# Nanobody variants against a transposase IS30-like HTH domain

The target is a transposase IS30-like HTH domain-containing protein from Agathobacter.

Target sequence: MYISRKYKTVTYENRCQIQEMLKNNKSITIMEVAEKMKFEYSTIYREIRRGTNEDGVYDAQYAQKQYEISMNNRGRKERVLDKNTAMYKFLRQKLIDECVSPQTALDELKKSGIKTDEQYPSKALLYRMMRRGDFE

Starting nanobody, numbered sequentially along the chain: EVQLVESGGGLVQPGGSLRLSCAASDYTFDEYNMGWYRQAPGKGREFVAAIYINGRTKYADSVKGRFTISRDNSKNTVYLQMNSLRAEDTAVYYCAADYYSSVEPLYWGQGTQVTVSS

Modelled complex:
Amino acid sequence: MYISRKYKTVTYENRCQIQEMLKNNKSITIMEVAEKMKFEYSTIYREIRRGTNEDGVYDAQYAQKQYEISMNNRGRKERVLDKNTAMYKFLRQKLIDECVSPQTALDELKKSGIKTDEQYPSKALLYRMMRRGDFE
Amino acid sequence: EVQLVESGGGLVQPGGSLRLSCAASDYTFDEYNMGWYRQAPGKGREFVAAIYINGRTKYADSVKGRFTISRDNSKNTVYLQMNSLRAEDTAVYYCAADYYSSVEPLYWGQGTQVTVSS
């Protein structure tokens, strides 16, 4: 059994293949595309709707752009701090090595003088990260 | 095979309105781009309006603001609401269906006559 996330994602290469199938057979059905590419019918149906441009033609580059826009709009993903930054290393030292509270760690971060181009994590995010083991 | 049957044509005075309907056969209507084309006497067939699988629409410049295309997938029907009709809108109107690979329709209806005359 394979991981469903890996096989449910239509890639740009898949979009190019769909585009070529449609160009080479003007009457090919959505069901036939789905069967040939080993996707579910509904996946190809949604993909065709996503990729149909203002001229009514499926275009792989247009579809890819619409997919990427959709992923950005799909609600907030859980933030993951970059482990290679001074901010992450400071917070890990405070939370894990020194066992201070998230609020105390944030207060000390503000006083530290560490340059931060990133938004400070919220106290709530730090508690979730500790629970998930993100600092281990 | 998809069969397309137009209705709603007729004689109307300038400035009047008509609503054309196109009923599709028991095929998978919701998978098609649908459109309307027209052909005036002695002229070639020209694009009027389209509504795509994703609901986007496109109109010829000559009809923008006067004509509205819509579809009802539960009834397998596409409509063309024609307002502010002019003599130059006189033509046989054809319903058309296509897939997403080209701008050339695969299937055509038989046509319905629209005549705009005083």
């Amino acid at each position: 059994m394979y991981i469903s996330r890996k096989y449910k994602t239509v890639t740009y290469e898949n979009r190019c293949q769909i585009q070529e199938m449609l160009k080479n057979n003007k009457s090919i059905t959505i069901m036939e595309v789905a069967e040939k590419m080993k996707f579910e019918y509904s996946t190809i149906y949604r993909e065709i709707r996503r990729g149909t441009n203002e001229d009514g033609v499926y275009d792989a580059q247009y579809a890819q752009k619409q997919y990427e826009i959709s992923m950005n709009n799909r609600g907030r993903k859980e933030r993951v701090l970059d482990k290679n930054t001074a901010m992450y290393k400071f917070l890990r030292q405070k939370l894990i090595d020194e066992c201070v509270s998230p609020q105390t760690a944030l207060d000390e971060l503000k006083k530290s003088g560490i340059k931060t181009d990133e938004q400070y994590p919220s106290k709530a995010l730090l508690y979730r990260m500790m629970r998930r083991g993100d600092f281990e | 095979e998809v069969q397309l049957v137009e209705s709603g044509g007729g004689l109307v005075q300038p400035g009047g309105s008509l609503r054309l309907s196109c009923a599709a056969s028991d095929y998978t209507f919701d998978e098609y781009n649908m459109g309307w084309y027209r052909q005036a006497p002695g002229k070639g067939r020209e694009f009027v309006a389209a509504i795509y699988i994703n609901g986007r629409t496109k109109y010829a410049d000559s009809v923008k603001g006067r004509f509205t295309i819509s579809r009802d997938n539960s009834k397998n029907t596409v409509y063309l609401q024609m307002n502010s009709l002019r003599a130059e809108d006189t033509a046989v109107y054809y319903c058309a269906a296509d897939y997403y690979s080209s701008v050339e329709p695969l299937y055509w209806g038989q046509g319905t006559q629209v005549t705009v005359s005083s």

All structures and binding outcomes here come from computational prediction, and none is measured.

## 1. R56->G

R56->G in CDR2 likely gives a better binder than the starting sequence. The arginine lies against target E54, forms a salt bridge with it and hydrogen-bonds to target Y62, whereas glycine makes no lasting contact. Elsewhere, binder Y100 gains a hydrogen bond to the backbone of target I30. The local losses do not explain the improvement, though glycine may let the loop settle more easily. This variant becomes the parent sequence.

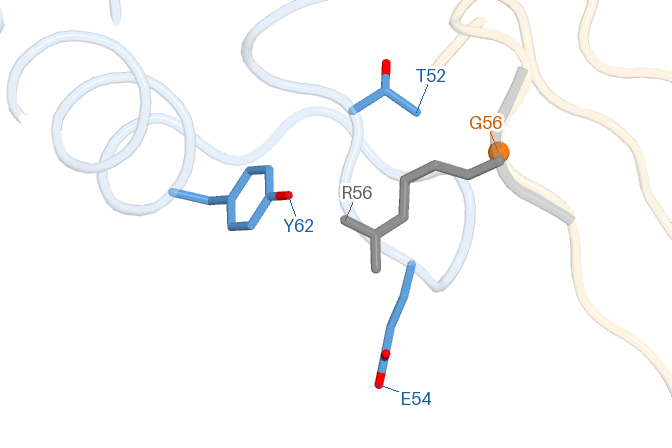
R56->G near target T52, E54 and Y62, with the old side chain in gray, the new one in orange and target residues in blue. Dashes in these pictures mark polar contacts in a single prediction; only those that persist from model to model count as bonds in the text.

## 2. I53->F

With I53->F, the binder is predicted to hold the target far less firmly. Both side chains at this CDR2 position rest against target Y45, I48, R49 and T52, and the backbone hydrogen bond to R49 persists. However, binder E31 loses its packing with target Y41, and binder Y52 with target T52. The larger, rigid ring may displace its neighbors, at a cost that new contacts with target K26 and D55 do not offset. I53 stays.

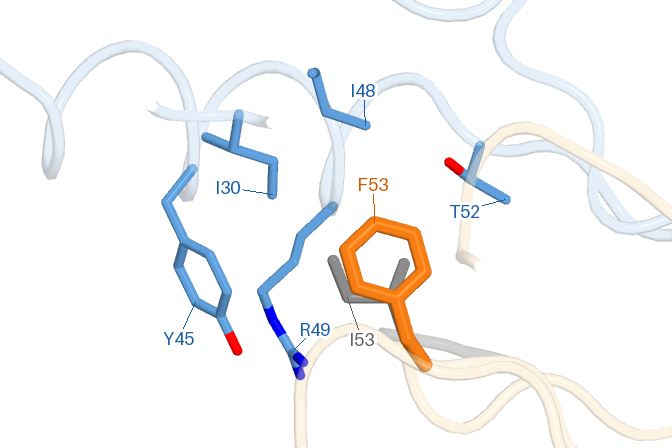
I53->F among target Y45, I48, R49 and T52.

## 3. D30->N and V103->G

Against the parent sequence, the variant with D30->N and V103->G is probably the stronger binder. In CDR1, D30 only grazes target Y45, while the neutral amide of N30 hydrogen-bonds to it. Position 103 in CDR3 has no stable target contact as either valine or glycine. The new bond is a plausible cause, but a more flexible CDR3 could also contribute. Both edits are carried forward.

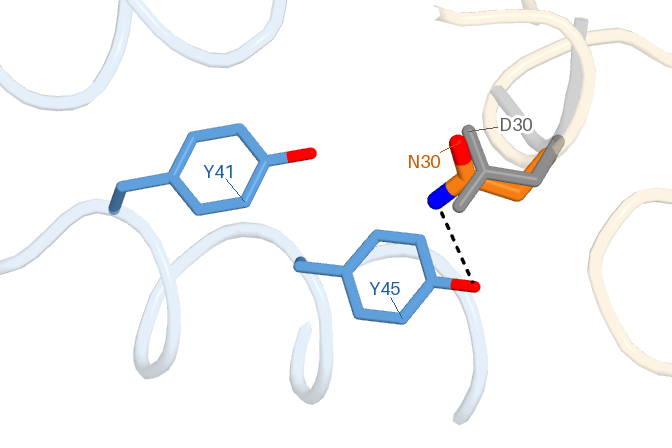
D30->N beside target Y41 and Y45.

## 4. Y99->R

Y99->R in CDR3 is expected to improve binding. Tyrosine contacts target S27, and arginine extends that contact to T29. Binder E31 also gains a hydrogen bond to the backbone of target I30. A long, flexible, polar side chain may follow this serine- and threonine-bearing loop better than a ring does. R99 joins the parent sequence.

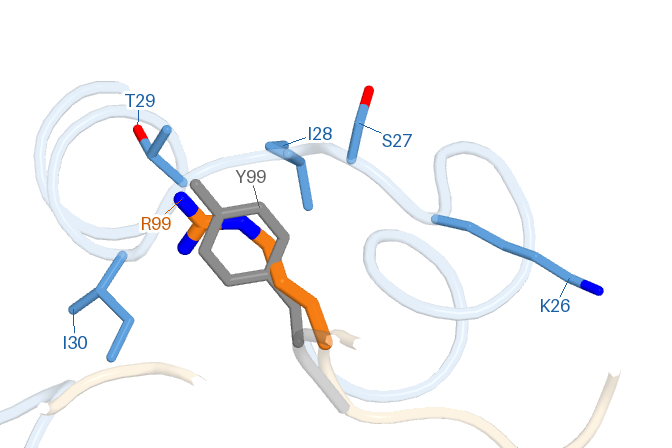
Y99->R along the target stretch from K26 to I30.

## 5. E31->D

With E31->D in CDR1, the modelled binder holds the target about as firmly as before. The shorter acid still lies against target I30 and hydrogen-bonds to Y41, but loses the bond to the I30 backbone. Binder Y100 gives up its contacts with target I28, while binder S102 gains a backbone hydrogen bond to target K26. A carboxylate within reach of target Y41 appears to matter more than its exact length. The parent sequence keeps E31.

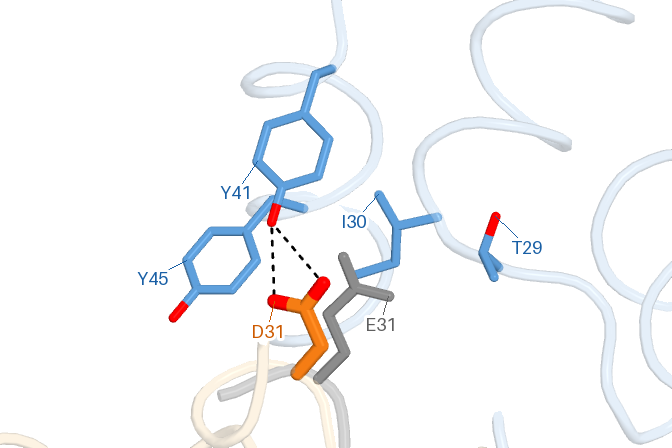
E31->D near target T29, I30, Y41 and Y45.

## 6. Y100->S, S101->Y and L106->Q

The variant combining Y100->S, S101->Y and L106->Q is predicted to bind more strongly than the parent sequence. In effect, the CDR3 tyrosine moves along by one position. Y100 packs against target L22, I28, I30 and I48 and forms a backbone-to-backbone hydrogen bond with target Y58, while S101 has only marginal contacts. After the edits, Y101 takes over L22, I48 and the backbone bond, and also packs against Y58 itself.

The small S100 rests on target K26, and Q106 replaces leucine's packing on K26 with a hydrogen bond to its backbone. Binder E31 gains contact with target Y45 but loses its bond to the I30 backbone. The ring may enter the hydrophobic patch more favorably from position 101, although no edit can be credited alone. All three are carried forward.

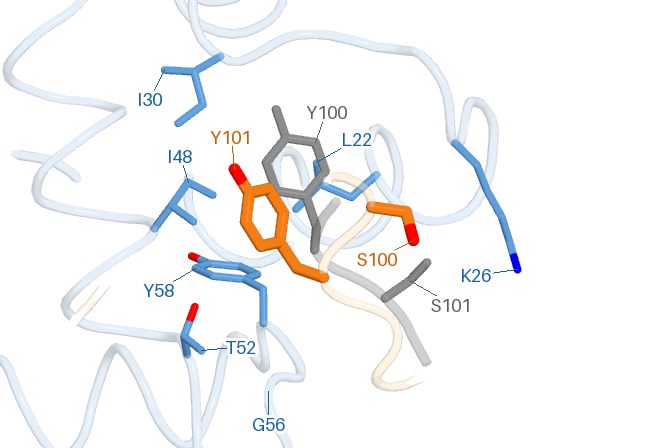
Y100->S and S101->Y with target L22, K26, I30, I48 and Y58.

## 7. E31->D, Y101->K and G103->P

Together, E31->D, Y101->K and G103->P likely make a far poorer binder. K101 only brushes the target, losing the tyrosine's packing against target L22, I48 and Y58 and its backbone bond. D31 no longer packs against target Y41 or Y45, binder N30 loses its bond to Y45, and P103 just grazes target V57. Since E31->D alone is tolerated in variant 5, a charge in place of the ring is the main suspect, though proline may also constrain CDR3. None of these edits is kept.

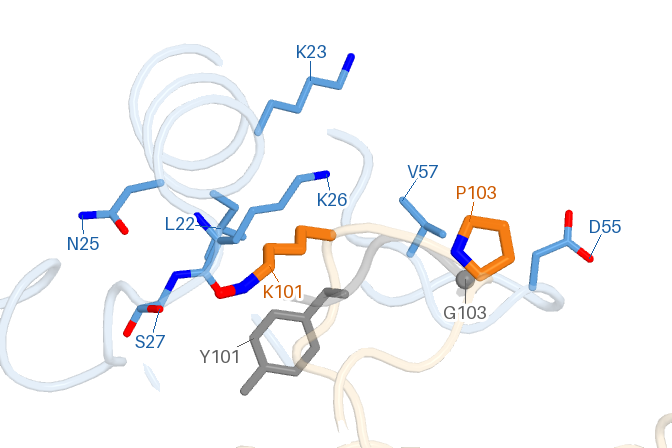
Y101->K and G103->P near target L22, K26, D55 and V57.

## 8. S100->V

With S100->V, the binder is predicted to hold the target about as firmly. Valine keeps serine's contact with target K26 and adds one with the nonpolar L22, while binder Q106 loses its hydrogen bond to the K26 backbone. These changes may cancel, or both may be minor. S100 stays.

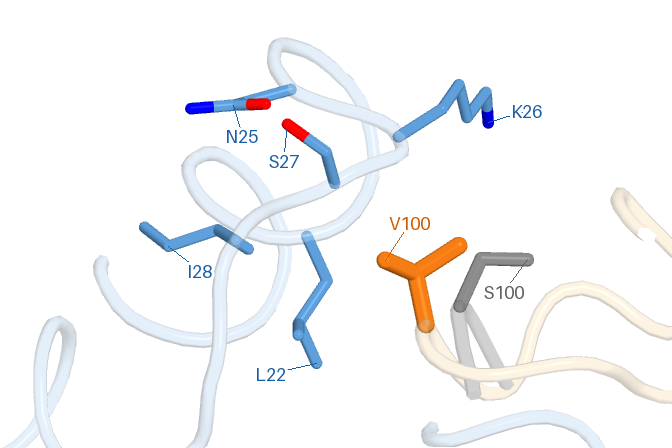
S100->V beside target L22, N25 and K26.

## 9. S100->N, Y101->L and G103->I

Relative to the parent sequence, the variant with S100->N, Y101->L and G103->I is probably a much weaker binder. L101 lies against target G56, V57 and Y58, but lacks the tyrosine's contacts with L22 and I48 and its backbone bond. N100 touches target L22 as well as K26, and I103 finds no stable partner. Hydrophobicity alone may be insufficient at position 101, although the other edits could share the cost. The parent sequence is unchanged.

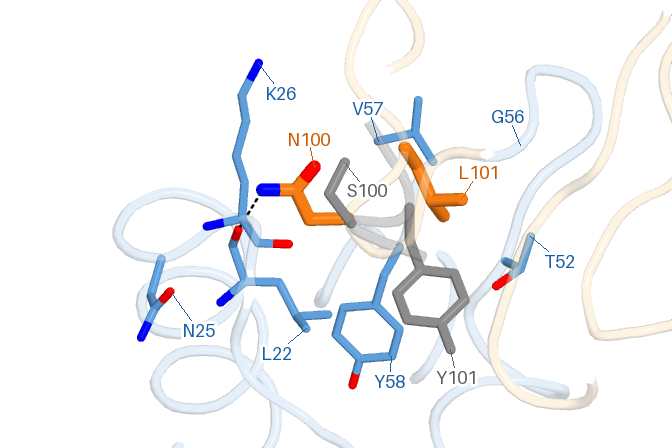
Y101->L and S100->N near target L22, K26, G56, V57 and Y58.

## 10. N54->G

N54->G in CDR2 likely gives a poorer binder. Asparagine packs against target R49 and hydrogen-bonds to the backbones of R49 and T52, where a helix gives way to a loop. Glycine loses both bonds and scarcely reaches R49. Binder N30 and E31 also lose their hydrogen bond and packing, respectively, with target Y45, suggesting that the amide helps position CDR1 too. N54 is retained.

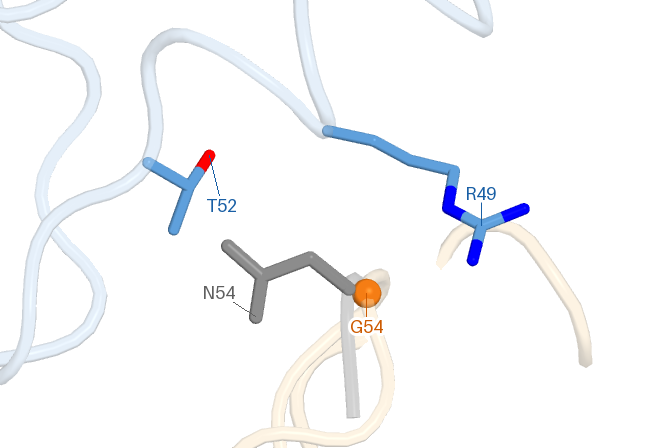
N54->G beside target R49 and T52.

## 11. E31->L, S100->T and Y101->E

With E31->L, S100->T and Y101->E, the binder is expected to hold the target far less firmly. The prediction yields no reliable binding arrangement, so new contacts cannot be assigned. Leucine cannot reproduce the side-chain hydrogen bond from E31 to target Y41, and glutamate would bring a charge to the nonpolar target L22 and I48. Either could be more damaging than the conservative S100->T. All three edits are dropped.

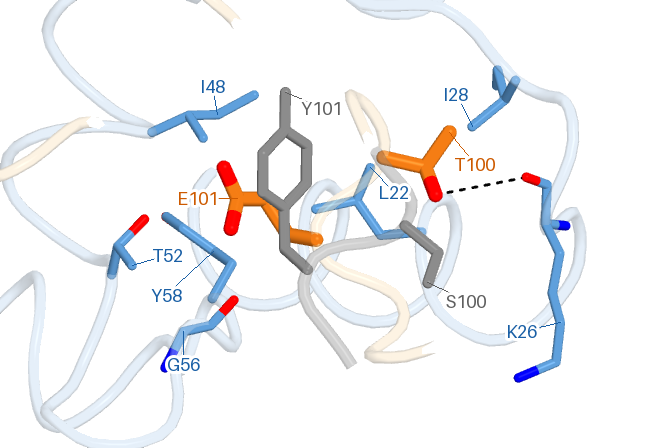
Y101->E and S100->T with target L22, K26, I48 and Y58.

## 12. I53->L and Y101->E

Compared with the parent sequence, the variant with I53->L and Y101->E is probably a far weaker binder. Its placement on the target is again too uncertain to interpret. I53 and Y101 both pack against target I48 in the parent sequence, so the edits may disturb one hydrophobic site from two sides. The recurrence of Y101->E casts suspicion on the acid, but does not show that L53 is tolerated. Neither edit is kept.

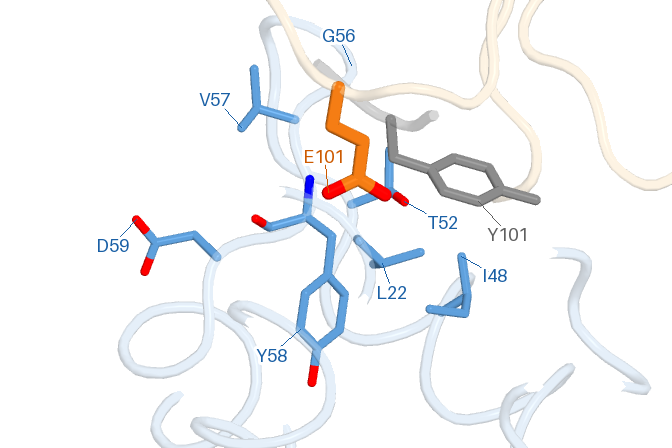
Y101->E near target L22, I48 and Y58, with the variant laid onto the pose of the parent sequence.

## 13. R99->W

R99->W is predicted to weaken binding. In the current parent sequence, R99 only skims target S27, I28 and T29. Tryptophan packs against all three and hydrogen-bonds to the backbones of S27 and I28. Binder Q106 loses its bond to target K26, but that also happens without net cost in variant 8. The contacts therefore do not explain the result, although arginine now compares favorably with both tyrosine and tryptophan. R99 stays.

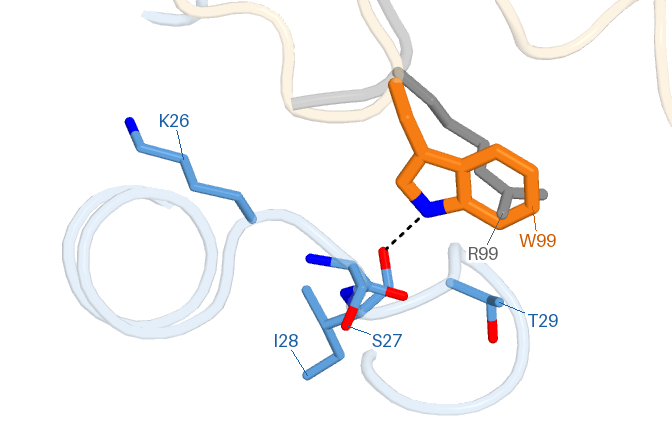
R99->W along target K26, S27, I28 and T29.

## 14. N33->R and G103->Y

With N33->R and G103->Y, the modelled binder holds the target much less firmly. In CDR1, R33 keeps asparagine's hydrogen bond to the backbone of target G56, packs against that residue and adds a bond to the D55 backbone. Y103 rests on target V57, which glycine hardly reaches. Meanwhile, binder E31 loses its packing with target Y41 and Y45, and binder N30 its bond to Y45. The added bulk may tilt CDR1 away from these tyrosines. Both edits are discarded.

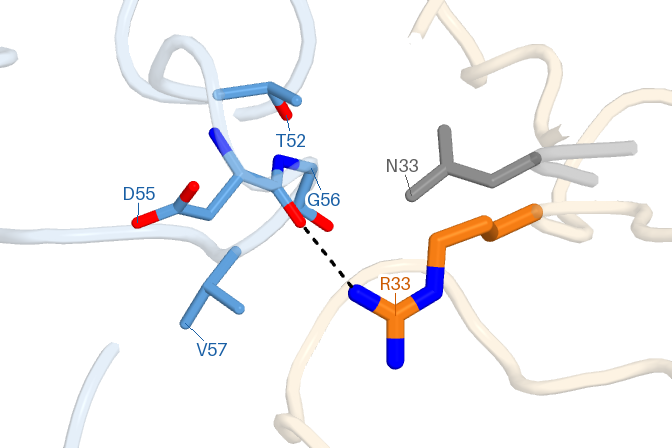
N33->R near target T52, D55, G56 and V57.

## 15. N54->S and S100->Y

The variant with N54->S and S100->Y is expected to bind more weakly than the parent sequence. S54 still touches target R49 but loses the hydrogen bonds to the R49 and T52 backbones. Y100 extends serine's contact with target K26 to S27 and I28, and binder Q106 loses its bond to K26. The resemblance to variant 10 points to the missing amide, though the new ring may contribute. Neither edit is carried forward.

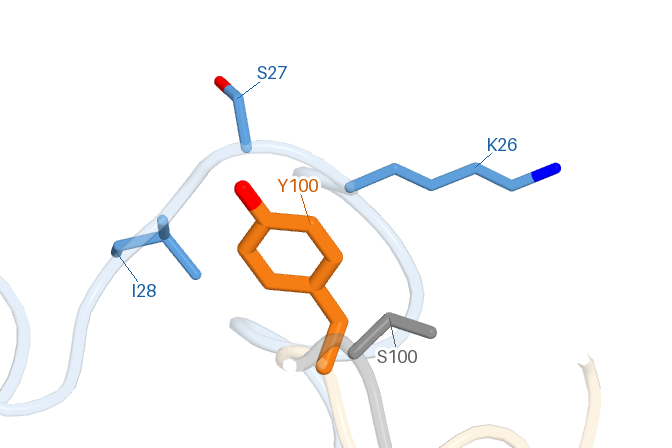
S100->Y beside target K26, S27 and I28.

## 16. S100->L

S100->L likely leaves the binder on par with the parent sequence. Leucine keeps the contact with target K26 and adds N25. Binder R99 gains packing with target T29, while binder Q106 loses its bond to the K26 backbone. As with valine, the site seems to accept a nonpolar side chain without rewarding it. S100 is retained.

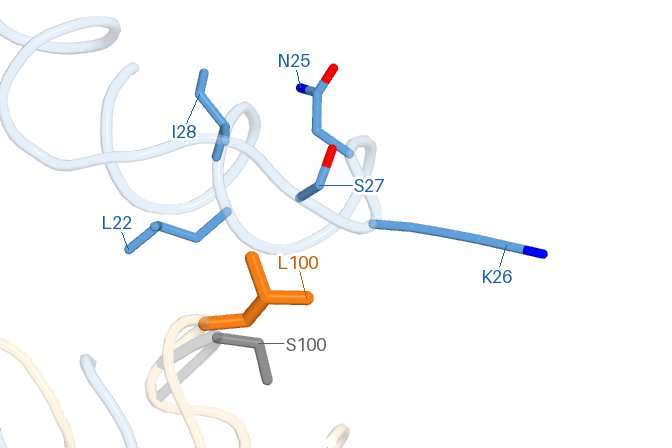
S100->L near target L22, N25 and K26.

## 17. E31->K

With E31->K, the binder is predicted to hold the target less firmly. Lysine still packs against target Y41 and Y45, but loses the contact with I30 and the hydrogen bond to Y41. Binder N30 also loses its bond to target Y45, and binder Y101 its packing with target Y58. Unlike glutamate or aspartate, lysine's charged amine cannot accept a hydrogen bond from a tyrosine hydroxyl, which may account for the decline. E31 stays.

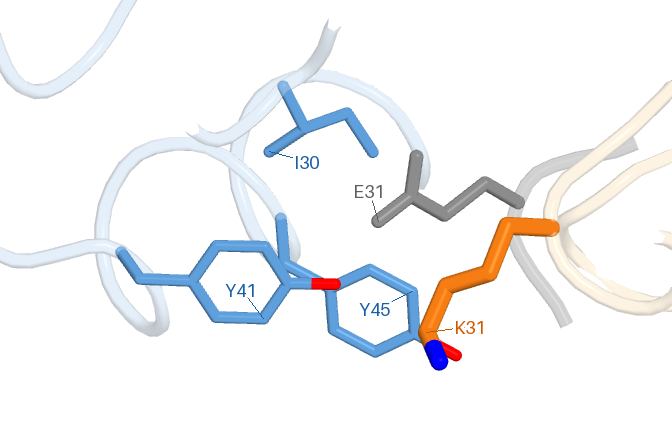
E31->K beside target I30, Y41 and Y45.

## Final design and target preferences

The best design is variant 6, which carries D30->N, R56->G, Y99->R, Y100->S, S101->Y, V103->G and L106->Q. It is predicted to bind far better than the starting nanobody, and its interface is modelled with confidence.

Final sequence: EVQLVESGGGLVQPGGSLRLSCAASDYTFNEYNMGWYRQAPGKGREFVAAIYINGGTKYADSVKGRFTISRDNSKNTVYLQMNSLRAEDTAVYYCAADRSYSGEPQYWGQGTQVTVSS

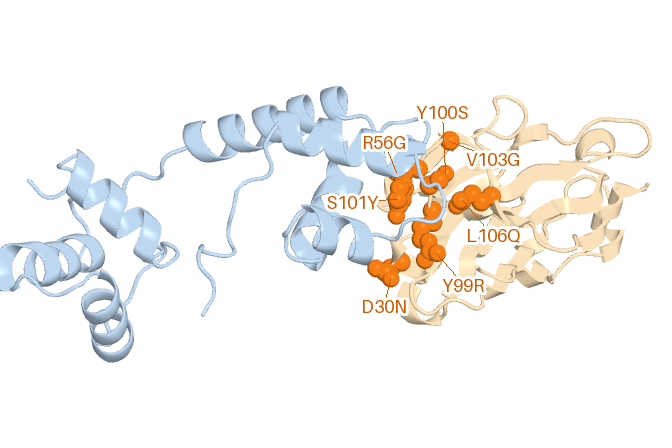
The final complex, with the target in pale blue, the binder in pale orange and side chains that differ from the start as orange spheres.

The predictions favor a hydrophobic center with polar contacts around it. Binder Y101 covers target L22, I48 and Y58, while the compact binder I53 fits among target Y45, I48, R49 and T52. An acid at binder position 31 engages target Y41, and the amides of binder N30 and N54 bond to target Y45 and the R49 and T52 backbones, respectively. Binder N33, Y52 and K58 hold the target loop from E54 to G56, with K58 pairing with D55, although Y52 and K58 are never varied.

At the binder's edges, the predictions prefer glycine to arginine at 56 and arginine to an aromatic residue at 99, while 100 accepts serine, valine or leucine. They disfavor phenylalanine at 53, lysine at 31 and removal of the amide at 54. Every variant that replaces Y101 or G103 is predicted to bind far more weakly, though always alongside other edits. Extra contacts alone do not reliably improve predicted binding, particularly when they loosen CDR1 from target Y41 and Y45.